The target is the plasmid stabilization system protein from Gammaproteobacteria, possibly a single domain of it, and the binder is a nanobody. Residues are numbered sequentially along each chain as shown, not by an antibody scheme.

Target sequence: MRGYRLSPQAEQTLEDVISWTIEHFGVGQAERYKDQLISRLAELAANEMPHGLTCSGLLAGQRDVVDLEYYREGRHYIIYRNTFDEILVLDFVHGSRDLKAILDELS
Starting binder sequence: QVQLVESGGGLVQAGGSLRLSCAASGFTLEGLNVYWYRQAPGKEREWVAAIDVAIGVTEYADSVKGRFTISRDNAKNTVYLQMNSLKPEDTAVYYCYVRYGGNYWGQGTQVTVSA

Predicted structure:
């Protein structure tokens, strides 16, 4: 079964998201939100619908982003590479942020 | 209550065009991805097109690329599927779909393309 893997940056961002959610909404809500995000990652890795969108539309003219995808779950974009063997989660980005600018700075 | 309603299906000759609508009520589509799927009799439901409603990024299945265009009207809380150069193979029930805490499907709209 295909799985997912978090980059060091994605691990840190997830911890920050959970800590922020605890501070503003409490531990119970934070646990539910963490479970929501983790469940979506497992579903994306298993190729369960719905699939994510490619970042190529956001970074037109850059072909080396073909395997780079994103999916908005809850309040965050999950940014990941979709490879044959796994998905590699690169980061989580709050939906209010400029996704194109953030993607331009990756790599 | 959360609801998606498709409309715009019908009977059309090959080479013709139709425009489908997916209107949402009880929630806002902006901030979600909206997906169109279709299902022909005896076949599995297949993905057709998707749009990130917030930023307008679109994707298409290879079988419809160049013929179908997905778009949005955030003021009307509606997503459209413009289908041009229709083929008999496009005959199916078309569904819009969102993931919003759960899975939400419209009731479907029938598209029939005659030779």
């Amino acid at each position: 079964m295909r799985g997912y893997r978090l980059s060091p940056q994605a691990e840190q961002t997830l911890e920050d998201v959970i800590s922020w959610t605890i501070e503003h909404f409490g531990v119970g809500q934070a646990e539910r939100y963490k479970d929501q995000l983790i469940s979506r990652l497992a579903e994306l890795a298993a190729n369960e619908m719905p699939h994510g969108l490619t970042c190529s539309g956001l970074l037109a003219g850059q072909r080396d982003v073909v395997d780079l995808e994103y999916y908005r779950e809850g309040r965050h974009y999950i940014i990941y590479r979709n490879t044959f063997d796994e998905i590699l989660v690169l980061d989580f980005v709050h939906g209010s942020r400029d996704l194109k600018a953030i993607l331009d700075e990756l790599s | 209550q959360v609801q998606l309603v498709e409309s715009g299906g019908g009977l059309v000759q090959a080479g013709g065009s139709l425009r489908l609508s997916c209107a949402a009520s009880g929630f806002t589509l902006e901030g979600l991805n909206v997906y169109w799927y279709r299902q022909a009799p005896g076949k599995e439901r297949e993905w057709v097109a998707a749009i990130d409603v917030a930023i307008g990024v679109t994707e298409y299945a290879d079988s419809v690329k160049g013929r179908f265009t997905i778009s949005r009207d955030n003021a009307k809380n509606t997503v459209y599927l413009q289908m041009n150069s229709l083929k008999p193979e496009d005959t199916a029930v078309y569904y819009c779909y969102v993931r919003y805490g759960g899975n939400y499907w419209g009731q479907g709209t029938q598209v029939t393309v005659s030779a």

Every structure and every effect on binding described here is a computational inference, not a laboratory observation.

The first round makes the substitution Arg99Asp in the third CDR loop of the binder, with the starting design as the template. Arg99 packs on the target's Arg40 and Pro50 and forms salt bridges with the target's Glu43 and Glu73, although its positive charge also lies close to that of Arg40. The substitution reverses the charge at the centre of this network. Note: Arg99Asp is expected to weaken the complex with the target, and by a large margin. The model finds no placement of the variant that can be trusted, so there are no new contacts to read. An aspartate could in principle pair with Arg40, but it would also face two glutamates; the contacts alone do not settle why the prediction is so poor. The template stays as it was.

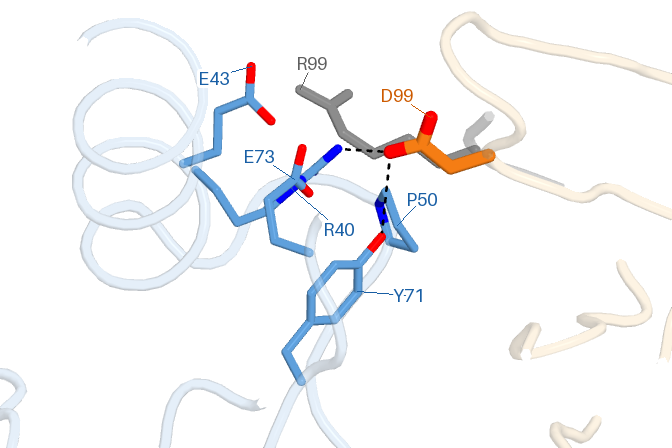
Binder substitution Arg99Asp near target residues Arg40, Glu43, Pro50, Tyr71 and Glu73, with the old side chain in gray, the new one in orange and the target's residues in blue. In every panel, a dashed line is a polar contact in that particular model; the text counts only contacts that most of the models share.

The second round combines Asn33Ser, in the first CDR loop, with Arg99Lys, in the third. In the template, Asn33 packs on the target's Leu53, while Arg99 makes the salt bridges and packing contacts already described. Serine is smaller than asparagine; lysine keeps the positive charge of arginine on a differently shaped side chain. The interface with the target after Asn33Ser/Arg99Lys is plausibly less stable. Again no reliable bound arrangement emerges. Serine offers less surface to Leu53, which may contribute, but the two changes are made together and neither can be held responsible on its own. The starting design remains the template.

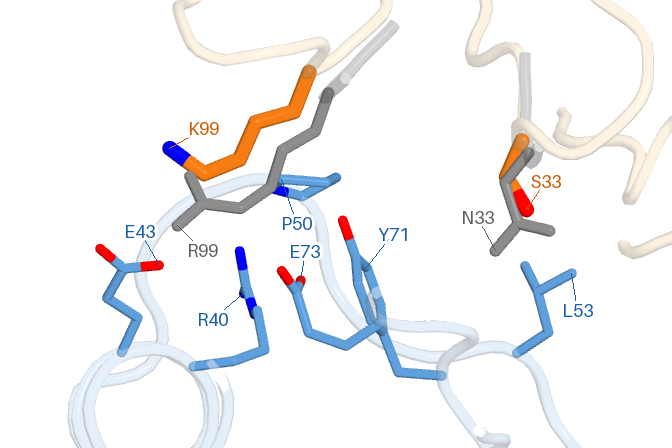
Binder substitutions Asn33Ser and Arg99Lys, with target residues Arg40, Glu43, Pro50, Leu53, Tyr71 and Glu73.

The third round turns to the second CDR loop with Ile51Val/Ile55Gly. Ile51 makes only marginal contact with the target's Leu53, whereas Ile55 packs on the target's Leu58. The first change trims a hydrophobic side chain slightly; the second removes one altogether. Under Ile51Val/Ile55Gly, the interface with the target is predicted to become much weaker. The variant has no dependable predicted pose. A plausible inference is that Leu58 loses its hydrophobic partner when residue 55 has no side chain, though the pairing with Ile51Val prevents a clean assignment. The pair is not carried forward.

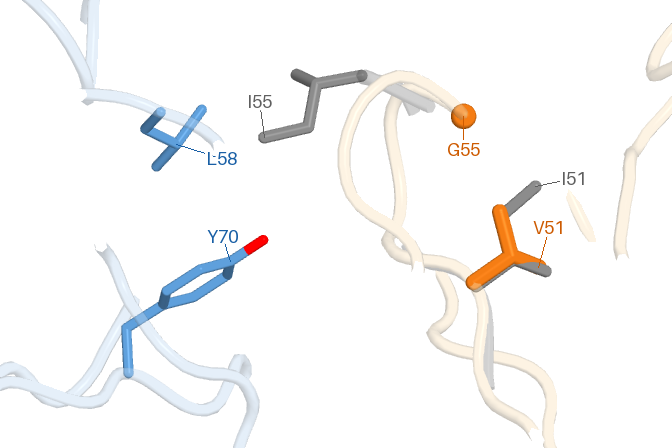
Binder substitutions Ile51Val and Ile55Gly, laid onto the pose of the earlier design, with target residues Leu58 and Tyr70.

The fourth round tests Tyr35Gln in the first CDR loop. Tyr35 does two things at once: its ring packs on the target's Pro50 and His51, and its side chain forms a hydrogen bond to the backbone of His51. Glutamine can still form hydrogen bonds but has no aromatic ring. The Tyr35Gln variant is predicted to show much weaker binding than the running best. The prediction yields no convincing placement on the target, so whether any hydrogen bond survives cannot be said. The loss of the aromatic surface facing Pro50 and His51 is the likeliest reason. Tyr35 is kept.

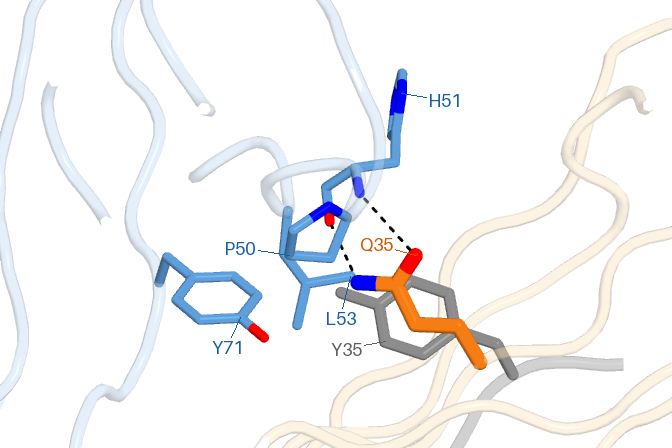
Binder substitution Tyr35Gln beside target residues Pro50, His51, Leu53 and Tyr71.

The fifth round returns to the second CDR loop with Ile51Ala/Ile55Arg. As before, Ile51 has only a slight contact with Leu53 of the target, and Ile55 packs on Leu58. Alanine shortens the first side chain, while arginine places a long, charged one where a hydrophobic one had been. If Ile51Ala/Ile55Arg is made, binding to the target is likely to be far poorer. The model does not commit to a bound arrangement. A positive charge is a poor match for the greasy surface of Leu58, which may explain much of the result, but the alanine change accompanies it throughout. The template is still the starting design.

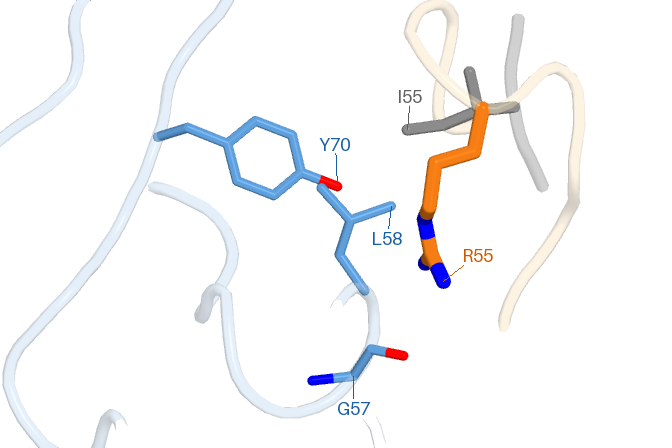
Binder substitution Ile55Arg, with target residues Gly57, Leu58 and Tyr70.

The sixth round makes Asn33Leu, alone, in the first CDR loop. Asn33 packs on the target's Leu53, a polar side chain against a hydrophobic one. Leucine is of similar size but wholly nonpolar. Note: Asn33Leu is expected to strengthen the complex with the target. In the predicted complex, Leu33 keeps the contact with Leu53 and adds packing on the target's Tyr71. The probable reason is simple: a hydrophobic side chain suits a leucine and a tyrosine ring better than an amide does. This variant becomes the new template, and later rounds start from Leu33.

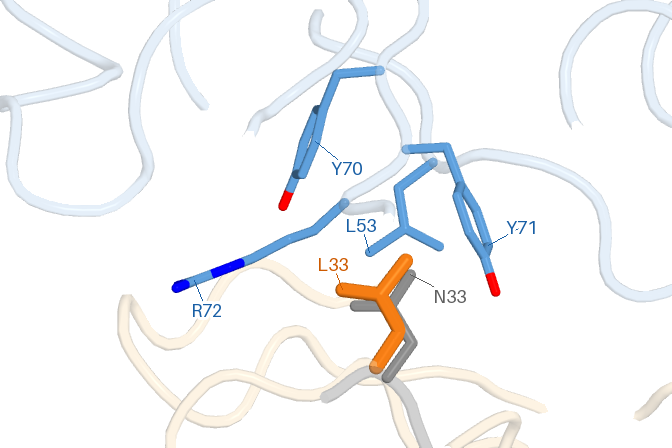
Binder substitution Asn33Leu, with target residues Leu53, Tyr70, Tyr71 and Arg72.

The seventh round pairs Gly31Asn with Leu33Asn, both in the first CDR loop. In the template, Gly31 lies at the edge of the interface, in slight contact with the target's Arg72, and Leu33 packs on Leu53 and Tyr71. The second change restores the asparagine of the starting design; the first adds a polar side chain near Arg72. The interface with the target after Gly31Asn/Leu33Asn is plausibly less stable. Asn31 does pack on Arg72, and the binder's Glu59 gains a hydrogen bond to the target's Thr54. Against this, Asn33 has only weak contact with Leu53 and Tyr71, and the binder's Asp52 no longer packs on the target's Tyr70. The reduced hydrophobic contact at position 33 seems to outweigh the gains, although the two substitutions are not separated. The template keeps Gly31 and Leu33.

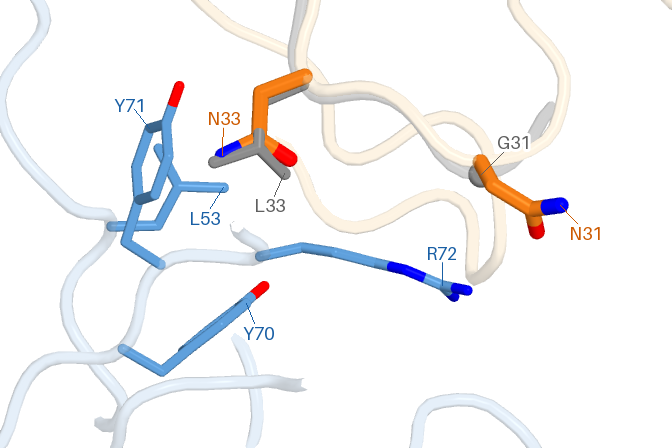
Binder substitutions Gly31Asn and Leu33Asn, with target residues Leu53, Tyr70, Tyr71 and Arg72.

The eighth round repeats Tyr35Gln, now in the background containing Leu33. The role of Tyr35 is unchanged: it packs on Pro50 and His51 of the target and hydrogen-bonds to the backbone of His51. The question is whether the neighbouring leucine makes the position more tolerant. Under Tyr35Gln, the interface with the target is predicted to become much weaker. No trustworthy pose is obtained in this background either. The same inference holds as before: glutamine lacks the aromatic surface that tyrosine presents to Pro50 and His51, and Leu33 does not appear to compensate. Tyr35 stays in the template.

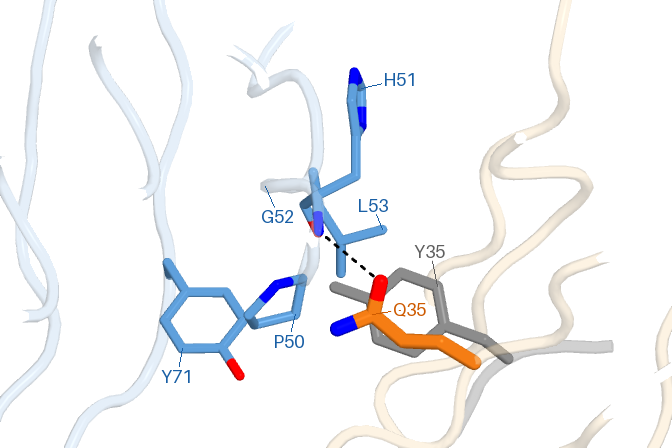
Binder substitution Tyr35Gln in the Leu33 background, with target residues Pro50, His51, Gly52, Leu53 and Tyr71.

The ninth round makes Asp52Glu in the second CDR loop. Asp52 forms a hydrogen bond to the target's Tyr70 and packs against the same residue. Glutamate carries the same negative charge on a side chain one carbon longer, so the substitution tests length rather than charge. The Asp52Glu variant is predicted to show much weaker binding than the running best. Here a pose can be examined: Glu52 hydrogen-bonds to the target's Tyr77 instead, and both contacts with Tyr70 are gone. The extra length probably carries the acid group past the partner that aspartate suits. The template retains Asp52.

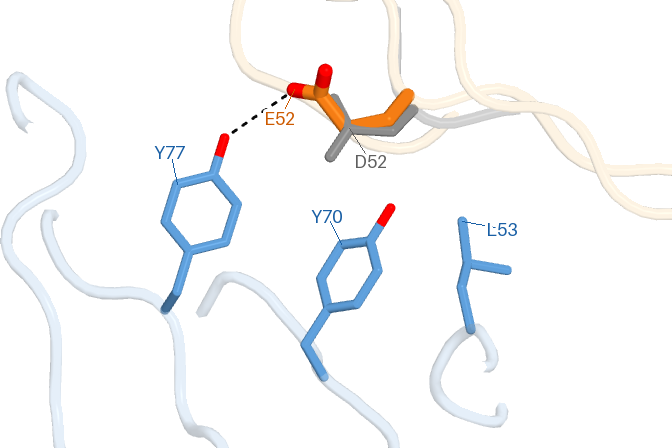
Binder substitution Asp52Glu, with target residues Leu53, Tyr70 and Tyr77.

The tenth round places Tyr97Glu in the third CDR loop. Tyr97 packs on the target's Pro50, an aromatic ring against a nonpolar one. Glutamate is smaller, flexible and negatively charged. If Tyr97Glu is made, binding to the target is likely to be far poorer. The variant cannot be placed with any assurance. Since proline offers nothing for a negative charge to pair with, the loss of aromatic packing is a reasonable explanation. Tyr97 is retained.

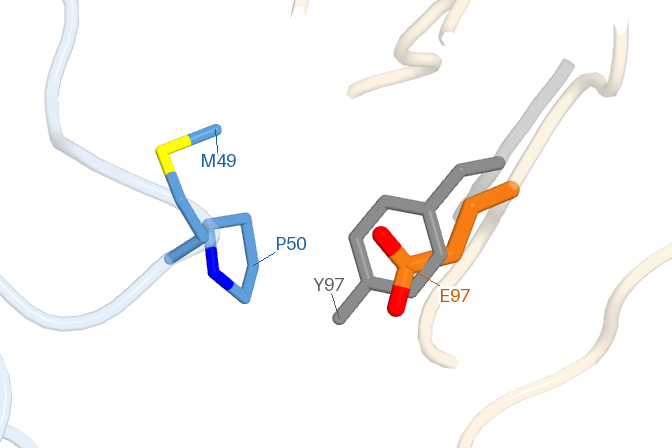
Binder substitution Tyr97Glu, with target residues Met49 and Pro50.

The eleventh round combines Gly31Val with Tyr35Phe in the first CDR loop. Gly31 is in slight contact with Arg72 of the target; Tyr35 packs on Pro50 and His51 and hydrogen-bonds to the backbone of His51. Phenylalanine keeps the ring of tyrosine but not its hydroxyl group. Note: Gly31Val/Tyr35Phe is expected to weaken the complex with the target. Val31 touches Arg72 no more than glycine does. Phe35 still packs on Pro50 but loses both the packing on His51 and the hydrogen bond, while Glu59 of the binder gains a hydrogen bond to Thr54. The missing hydroxyl is the likely cause, though not one this pair can prove. The template is unchanged.

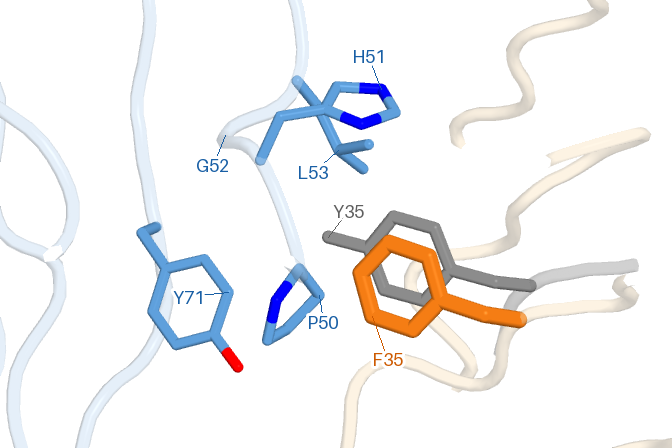
Binder substitution Tyr35Phe, from the pair with Gly31Val, with target residues Pro50, His51, Gly52, Leu53 and Tyr71.

The twelfth round makes Ala50Val/Ile55Leu in the second CDR loop. In the current template, Ala50 has slight contact with the target's Leu53, and Ile55 has similarly light contacts with Leu58, Tyr70, Tyr77 and Leu99. Valine enlarges the first side chain; leucine changes the shape of the second while keeping it hydrophobic. The interface with the target after Ala50Val/Ile55Leu is plausibly more stable. Val50 now packs on Leu53, and Leu55 packs on Leu58 and Tyr77. Nearby, the binder's Val57 also packs on Leu53, and Glu59 gains a hydrogen bond to Thr54. Fuller hydrophobic contact is the natural explanation, shared between two substitutions that are not tested apart. Both enter the template.

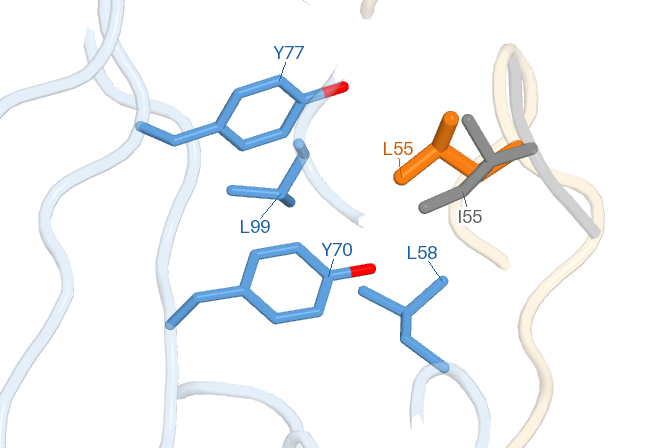
Binder substitution Ile55Leu, from the pair with Ala50Val, with target residues Leu58, Tyr70, Tyr77 and Leu99.

The thirteenth round tests Tyr35Phe by itself. In the new template, Tyr35 packs on the target's Pro50 and hydrogen-bonds to the backbone of His51. The ring is preserved, and only the hydroxyl is removed. Under Tyr35Phe, the interface with the target is predicted to become much weaker. No secure pose results. Because this variant isolates the hydroxyl, it supports the inference that the hydrogen bond to His51 matters, and that an aromatic ring alone is not enough. Tyr35 is again kept.

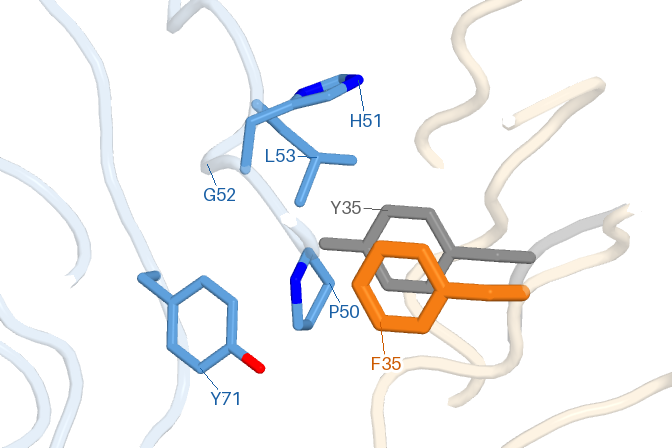
Binder substitution Tyr35Phe alone, with target residues Pro50, His51, Gly52, Leu53 and Tyr71.

The fourteenth round makes Arg99Gln in the third CDR loop. Arg99 packs on the target's Arg40, despite the like charges, and forms salt bridges with Glu43 and Glu73. Glutamine removes the charge but remains polar. The Arg99Gln variant is predicted to show weaker binding than the running best. Gln99 packs on Arg40 and hydrogen-bonds to it, but both salt bridges disappear, and the binder's Tyr97 no longer packs on the target's Met49. A neutral side chain probably gives up more in charge pairing than it recovers through one hydrogen bond. Arg99 remains.

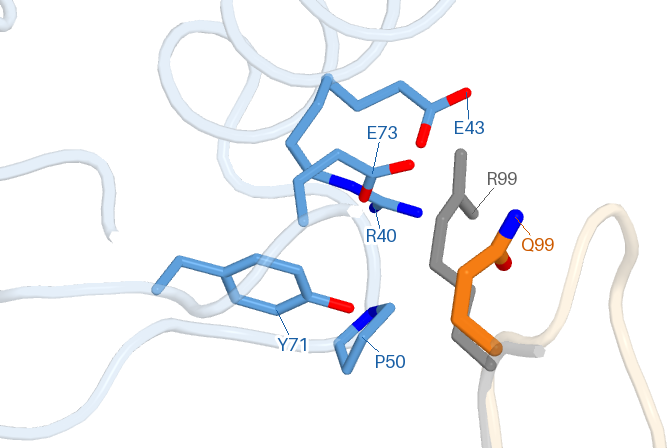
Binder substitution Arg99Gln, with target residues Arg40, Glu43, Pro50, Tyr71 and Glu73.

The fifteenth round repeats Arg99Asp, the substitution of the first round, in a template that now contains Leu33, Val50 and Leu55. Arg99 still bridges to Glu43 and Glu73 and lies against Arg40. If Arg99Asp is made, binding to the target is likely to be better. Asp99 forms a salt bridge with Arg40 and a hydrogen bond to Tyr71, at the price of a like charge close to Glu73. Tyr97 and Trp105 of the binder also lose their packing on Met49. Opposite charges now meet at Arg40, which plausibly accounts for the gain. Why the same change fares so differently in the starting design is not shown by the contacts; the added hydrophobic packing may help hold the pose. Asp99 enters the template.

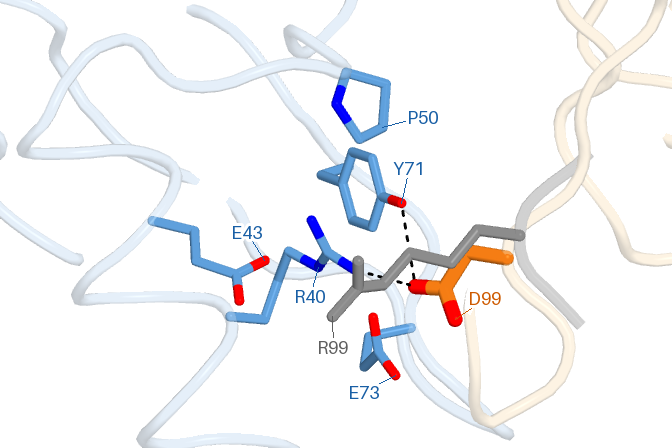
Binder substitution Arg99Asp in the later background, with target residues Arg40, Glu43, Pro50, Tyr71 and Glu73.

The sixteenth round makes Leu55Ser in the second CDR loop. Leu55 packs on the target's Leu58 and Tyr77. Serine is smaller and polar. Note: Leu55Ser is expected to weaken the complex with the target. Ser55 has only faint contact with Leu58 and Tyr70. Val57 of the binder shifts from Leu53 to the target's Gly57, and Asp99 gains packing on Tyr71. The small polar side chain probably cannot replace the hydrophobic contact that leucine supplies. Leu55 is kept.

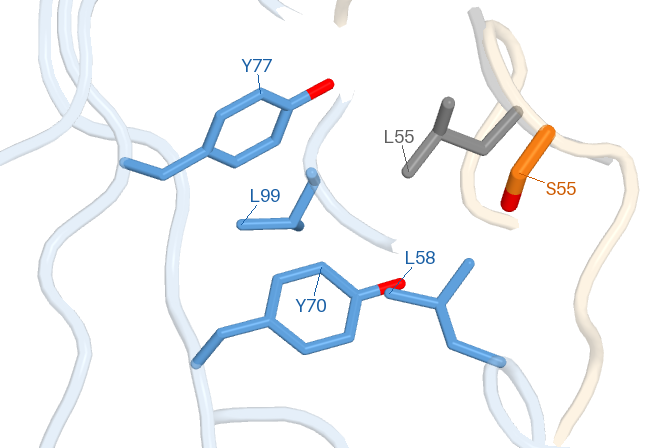
Binder substitution Leu55Ser, with target residues Leu58, Tyr70, Tyr77 and Leu99.

The seventeenth round joins Asp52Leu, in the second CDR loop, with Tyr97Lys, in the third. Asp52 hydrogen-bonds to and packs on the target's Tyr70; Tyr97 packs on Pro50. One change replaces an acid with a hydrophobic side chain, the other an aromatic ring with a flexible positive charge. The interface with the target after Asp52Leu/Tyr97Lys is plausibly far less stable. No firm pose is found. Leucine cannot make the hydrogen bond to Tyr70, and lysine lacks the ring that meets Pro50, but the pair does not show which loss counts for more. Neither change is adopted.

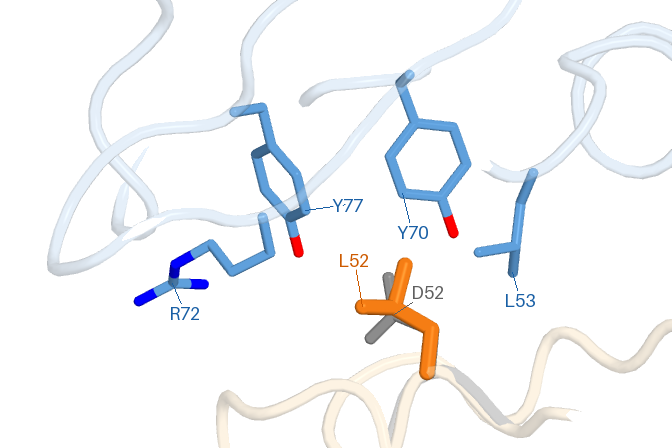
Binder substitution Asp52Leu, from the pair with Tyr97Lys, laid onto the pose of the earlier design, with target residues Leu53, Tyr70, Arg72 and Tyr77.

The overall best is therefore the design from the fifteenth round, which carries Asn33Leu, Ala50Val, Ile55Leu and Arg99Asp and is predicted to bind far better than the starting design.

Final binder sequence: QVQLVESGGGLVQAGGSLRLSCAASGFTLEGLLVYWYRQAPGKEREWVAVIDVALGVTEYADSVKGRFTISRDNAKNTVYLQMNSLKPEDTAVYYCYVDYGGNYWGQGTQVTVSA

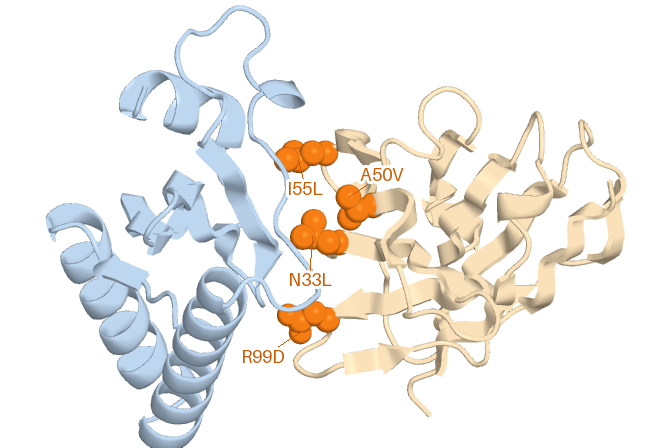
The whole final complex, with the target in pale blue, the binder in pale orange and the side chains that differ from the starting design, at positions 33, 50, 55 and 99, as orange spheres.

Taken together, the predictions favor a binder that meets this target with a hydrophobic core framed by a few exact polar contacts. At position 33, leucine suits Leu53 and Tyr71 better than asparagine; serine also fares poorly, though only alongside a change at position 99. Position 55 calls for a hydrophobic side chain against Leu58 and Tyr77. Serine there is unfavorable by itself, and glycine and arginine are unfavorable in pairs with changes at Ile51. Valine at position 50 appears useful, but only in company with Leu55.

Position 35 needs a complete tyrosine, since the predictions disfavor losing either the ring or the hydroxyl. Position 52 needs an aspartate to reach Tyr70; glutamate is apparently too long, and leucine, tested only in a pair, also does badly. Position 97 favors an aromatic ring over Pro50, with glutamate clearly disfavored and lysine doubtful, since it is tried only together with Asp52Leu. Position 99 depends on its surroundings: aspartate facing Arg40 is favored once the hydrophobic contacts are improved, but not in the starting design, and neutral glutamine is predicted to be a poorer choice than arginine. What to avoid, then, is charge or small polar groups over the leucines and Pro50, and the assumption that a substitution rejected in one background must fail in another.